The target is a DUF429 domain-containing protein from Alphaproteobacteria.

Target sequence: MRERFDCYIGIDWSGAKGRYSGIALAECRADGPGPRLIAPEDSRWTRSTVADYLGRRIAAGERLLAGFDFAFGFPWIEGEGYLAGRTKHITDAFALWELIEQASAEAPDFHAGPLVTHPAFAPSYWVSGTQKPGWRNDKRVTETACGEATSTYPETVFKLIGAKQVGKAALAGIRTLRAIRRAAPAQVAVWPFEDADKPTVLAEIYPTLFRRQALGSTTKIKDRATLDTALTALESAPAAGAPERLTDHEGDALISAAGLRWLDRAGKLFTLPEEAEPQARREGWIVGV

Starting minibinder sequence: MNPKAMTLAELRVLKAELQTAIFAIYDDDDDDTNDKAIIKEFGDLMILYFATQAEEAEKERQQ

Every structure here, and every gain, loss or lack of change, is computed rather than measured.

## Variant 1: M46Y

Q: What happens when M46, in the binder's second helix, becomes tyrosine?

A: The variant ranks lower than the starting design, which remains the current lead. A flexible side chain gives way to a bulky ring, but neither design is placed reliably on the target, so contacts cannot explain the drop.

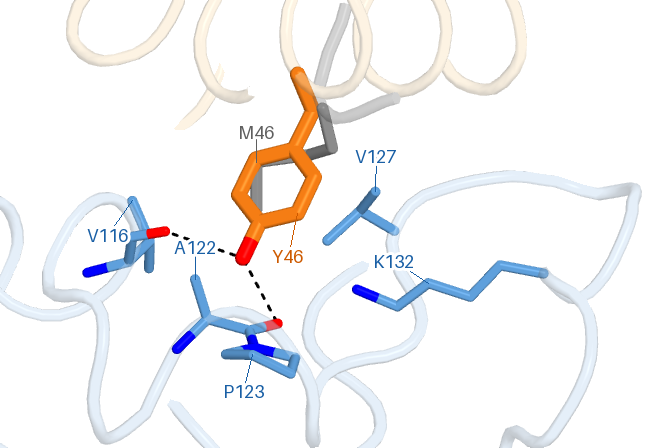
M46Y is shown near target A122, P123 and V127, with the old side chain gray, the new one orange and target residues blue. Dashes in these pictures mark polar contacts in a single prediction; the description keeps to bonds found in a majority of the models.

## Variant 2: D29E

Q: How does D29E, in the binder's loop, compare with the start?

A: It is predicted to be harmless, ranking about the same, and is not kept. Glutamate lengthens the side chain while preserving its charge, and the binding geometry remains uncertain.

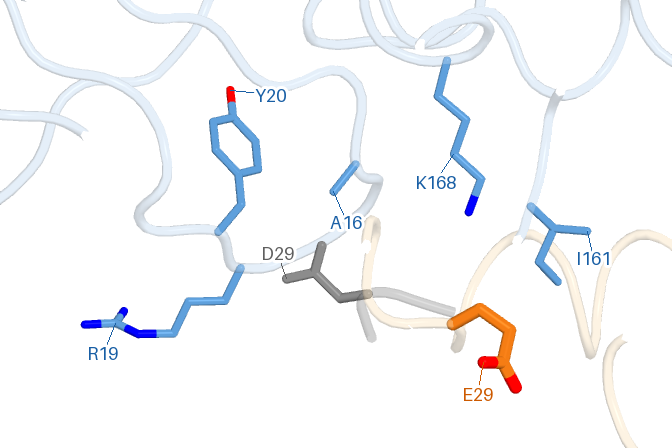
D29E is shown with target R19, I161 and K168.

## Variant 3: F23W+D29T

Q: What comes of pairing F23W in the first helix with D29T in the loop?

A: Predicted affinity rises sharply, and this variant becomes the current lead. The binder now has a well-defined placement. Its W23 rests against target P114 and hydrogen-bonds to target T117. Its T29 touches target I161 and hydrogen-bonds to target K168 through both backbone and side chain.

Tryptophan offers a hydrogen-bond donor that phenylalanine lacks, while threonine combines a hydroxyl with a methyl group suited to a nonpolar neighbour. Either could help, but the gain belongs to the pair.

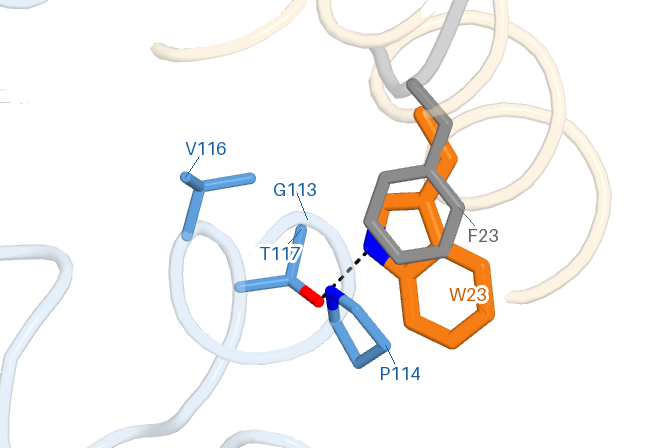
F23W is shown with target G113, P114, V116 and T117.

## Variant 4: I39S

Q: How does serine fare in place of I39 in the second helix?

A: Computed binding goes down, so I39 stays. Isoleucine sits against target S128 and G162, whereas serine only grazes these residues and I161. The small polar side chain probably leaves too much space unfilled.

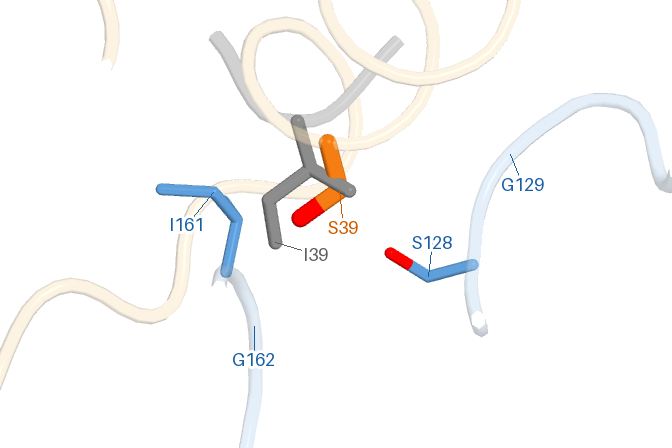
I39S is shown with target S128, I161 and G162.

## Variant 5: Y49L

Q: What is the effect of Y49L, farther along the second helix?

A: It outperforms the current lead in silico by a wide margin and is carried forward. Both tyrosine and leucine contact target T117. Elsewhere, binder W23 gains packing against T117, while binder Q19 loses its hydrogen bond to it. The smaller leucine may let the helices settle more snugly around T117, though these modest changes do not fully explain so large a gain.

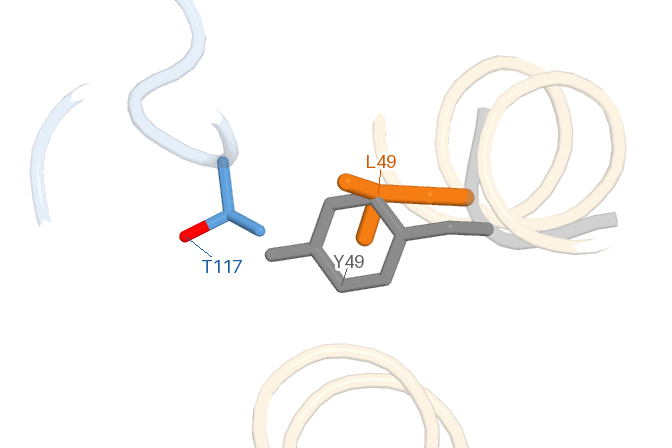
Y49L is shown beside target T117.

## Variant 6: F50N

Q: What follows when the neighbouring binder residue, F50, becomes asparagine?

A: The substitution is predicted to be helpful and joins the current lead. Phenylalanine contacts target A122, P123 and K132, and asparagine keeps the contacts with A122 and P123. A compact polar group may suit this spot near a charged lysine better than a large hydrophobic ring, but no new bond appears to account for the improvement.

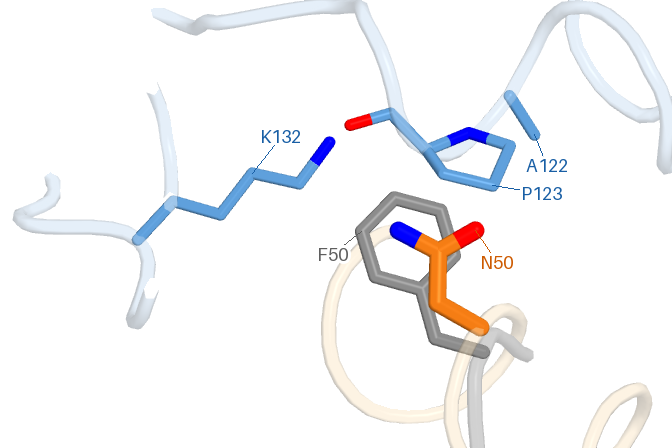
F50N is shown with target A122, P123 and K132.

## Variant 7: M46V

Q: How does the second helix respond to M46V?

A: Predicted affinity falls steeply, and M46 is retained. Methionine lies against target A122, while valine meets V127 instead. The binder's loop also shifts: D31 and T33 gain backbone hydrogen bonds to target Q165 and A163 respectively, and N34 stops packing against A163. Binder I39 picks up target I161.

These added contacts do not compensate. Valine is short, branched and less favourable in helices. Since tyrosine also ranks lower here, albeit in the starting design, methionine's slender, flexible shape may be what fits.

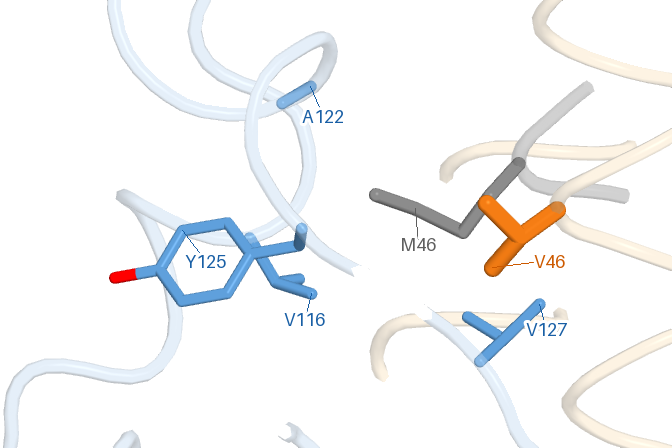
M46V is shown with target A122, Y125 and V127.

## Variant 8: T29E

Q: What does glutamate do in place of the loop's T29?

A: The variant underperforms in silico and is set aside. Threonine's contacts with target I161 and K168 give way to packing and a backbone hydrogen bond with target R19. Binder T33 now touches I161, but binder N34 loses its hold on target A163. Aspartate and glutamate rank alike in the starting design, so the preference here may be for a small, neutral side chain over either acid.

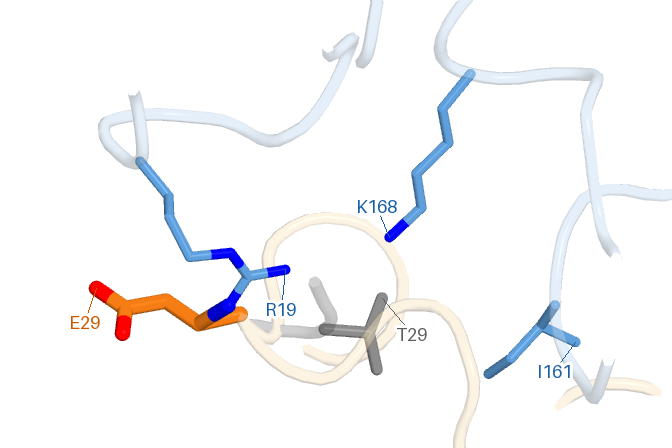
T29E is shown with target R19, I161 and K168.

## Variant 9: F42W

Q: Does enlarging the ring with F42W, in the second helix, change the ranking?

A: Computed binding is essentially unchanged, and the current lead keeps F42. Both rings lie against target L160 and I161. This hydrophobic patch seems to accept the larger ring without rewarding it.

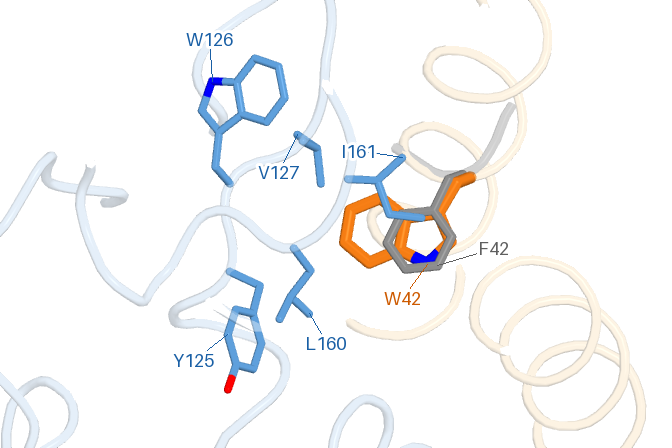
F42W is shown with target V127, L160 and I161.

## Variant 10: I22Q

Q: What happens when I22 in the first helix becomes glutamine?

A: The substitution is predicted to be very harmful and is dropped. Isoleucine presses against target T117, whereas the glutamine variant can no longer be positioned with confidence. A polar amide plausibly disrupts nonpolar packing that helps seat the first helix.

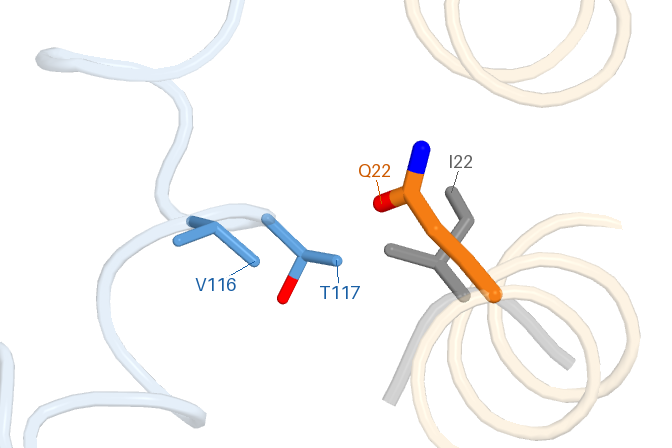
I22Q is overlaid on the current lead's pose, beside target V116 and T117.

## Variant 11: D31N

Q: How does removing a loop charge with D31N affect the design?

A: It ranks lower, so D31 stays. Aspartate touches and hydrogen-bonds to target S14, while asparagine finds no lasting partner. Binder T29 also loses a hydrogen bond to target K168, and binder N34 lets go of target A163, although binder T33 gains a backbone bond there. The carboxylate, a stronger hydrogen-bond acceptor than the amide, may hold the whole loop in position.

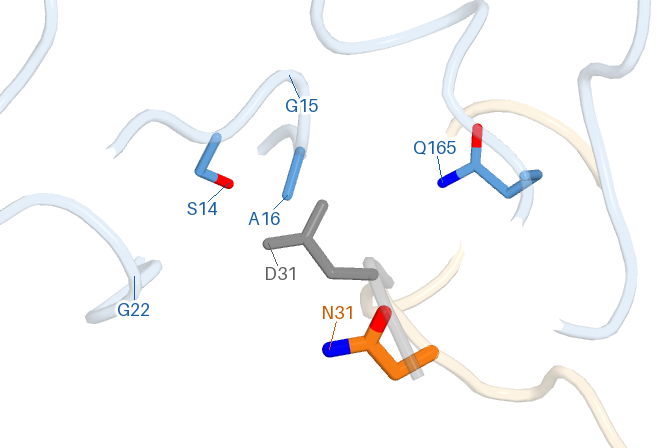
D31N is shown with target S14, G15 and Q165.

## Variant 12: F42A

Q: What is the result of trimming the second helix's F42 to alanine?

A: Predicted affinity falls, and the current lead stands. Alanine touches target V127 but loses the ring's contacts with L160 and I161. Given that tryptophan is tolerated, this position appears to need enough hydrophobic bulk to reach that patch.

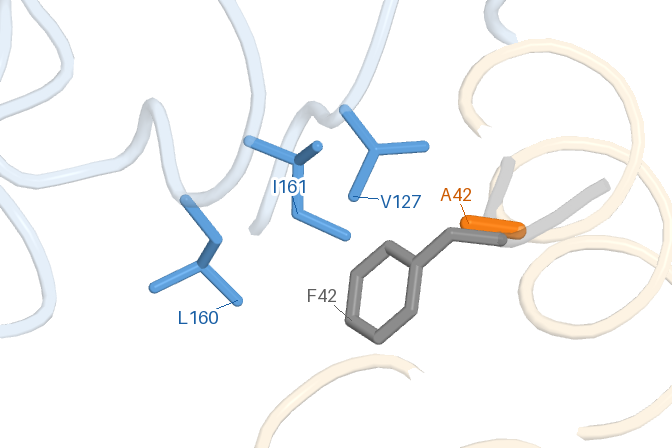
F42A is shown with target V127, L160 and I161.

## Variant 13: F42V+Q53L

Q: How do F42V and Q53L, both in the second helix, perform together?

A: The pair ranks far lower, and neither substitution is kept. In the current lead, F42 covers target L160 and I161, while Q53 hydrogen-bonds to the backbone of target T117 and touches P119. The variant has no dependable placement for comparison. Valine has less reach than phenylalanine, and leucine's side chain cannot hydrogen-bond, so both may contribute, in unknown shares.

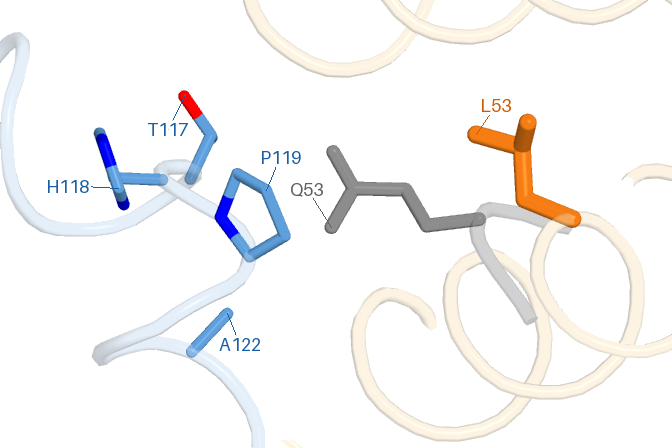
Q53L is overlaid on the current lead's pose, near target T117, H118 and P119.

## Variant 14: D31S+G43T

Q: What happens when D31S in the loop accompanies G43T in the second helix?

A: Computed binding goes down markedly, and the pair is not adopted. S31 trades aspartate's contact with target S14 for hydrogen bonds to target G162, Q165 and K168. Binder G43 only brushes target V127, whereas T43 meets target W126. Meanwhile, binder T29 loses its I161 packing and a bond to K168, and binder N34 loses its bond to the backbone of target A163.

The loop may be rearranged unfavourably, or threonine may crowd a close approach that glycine allows. This variant cannot separate the two.

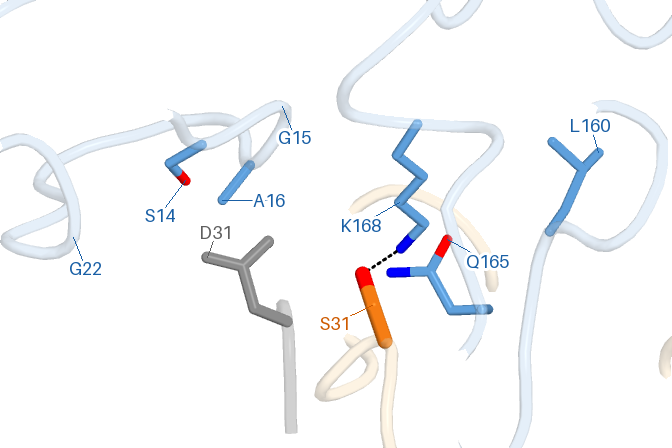
D31S is shown with target S14, Q165 and K168.

## What the predictions favor

The highest-ranking design is variant 6, which carries F23W+D29T+Y49L+F50N. It ranks far above the start and has a confidently modelled interface.

Final sequence: MNPKAMTLAELRVLKAELQTAIWAIYDDTDDDTNDKAIIKEFGDLMILLNATQAEEAEKERQQ

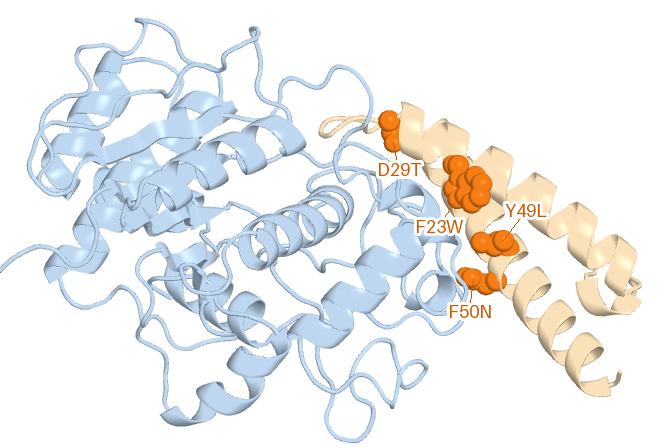
The final complex is shown with the target pale blue, the binder pale orange and side chains that differ from the start as orange spheres.

Around target P114 and T117, the predictions favor close, mostly nonpolar packing from binder I22, W23 and L49, with hydrogen bonds from W23 and Q53. Support for W23 and Q53 comes only from modelled contacts and paired substitutions. Along the second helix, they favor isoleucine at 39 against target S128 and G162, an aromatic ring at 42 against L160 and I161, flexible methionine at 46 against A122, and compact asparagine at 50 beside P123. In the binder's loop, they favor threonine at 29 facing target I161 and K168, and aspartate at 31 facing target S14.

The final model also has binder Y26 lying against target H111, V116 and L160, and binder D27 forming a salt bridge with target K17, though neither position is varied.

The predictions argue against polar replacements at binder positions 22 and 39, small side chains at 42, tyrosine or valine at 46, and a return to the original rings at 49 and 50. They also disfavor loop changes that loosen the contacts of T29 and N34, even when new hydrogen bonds form in exchange.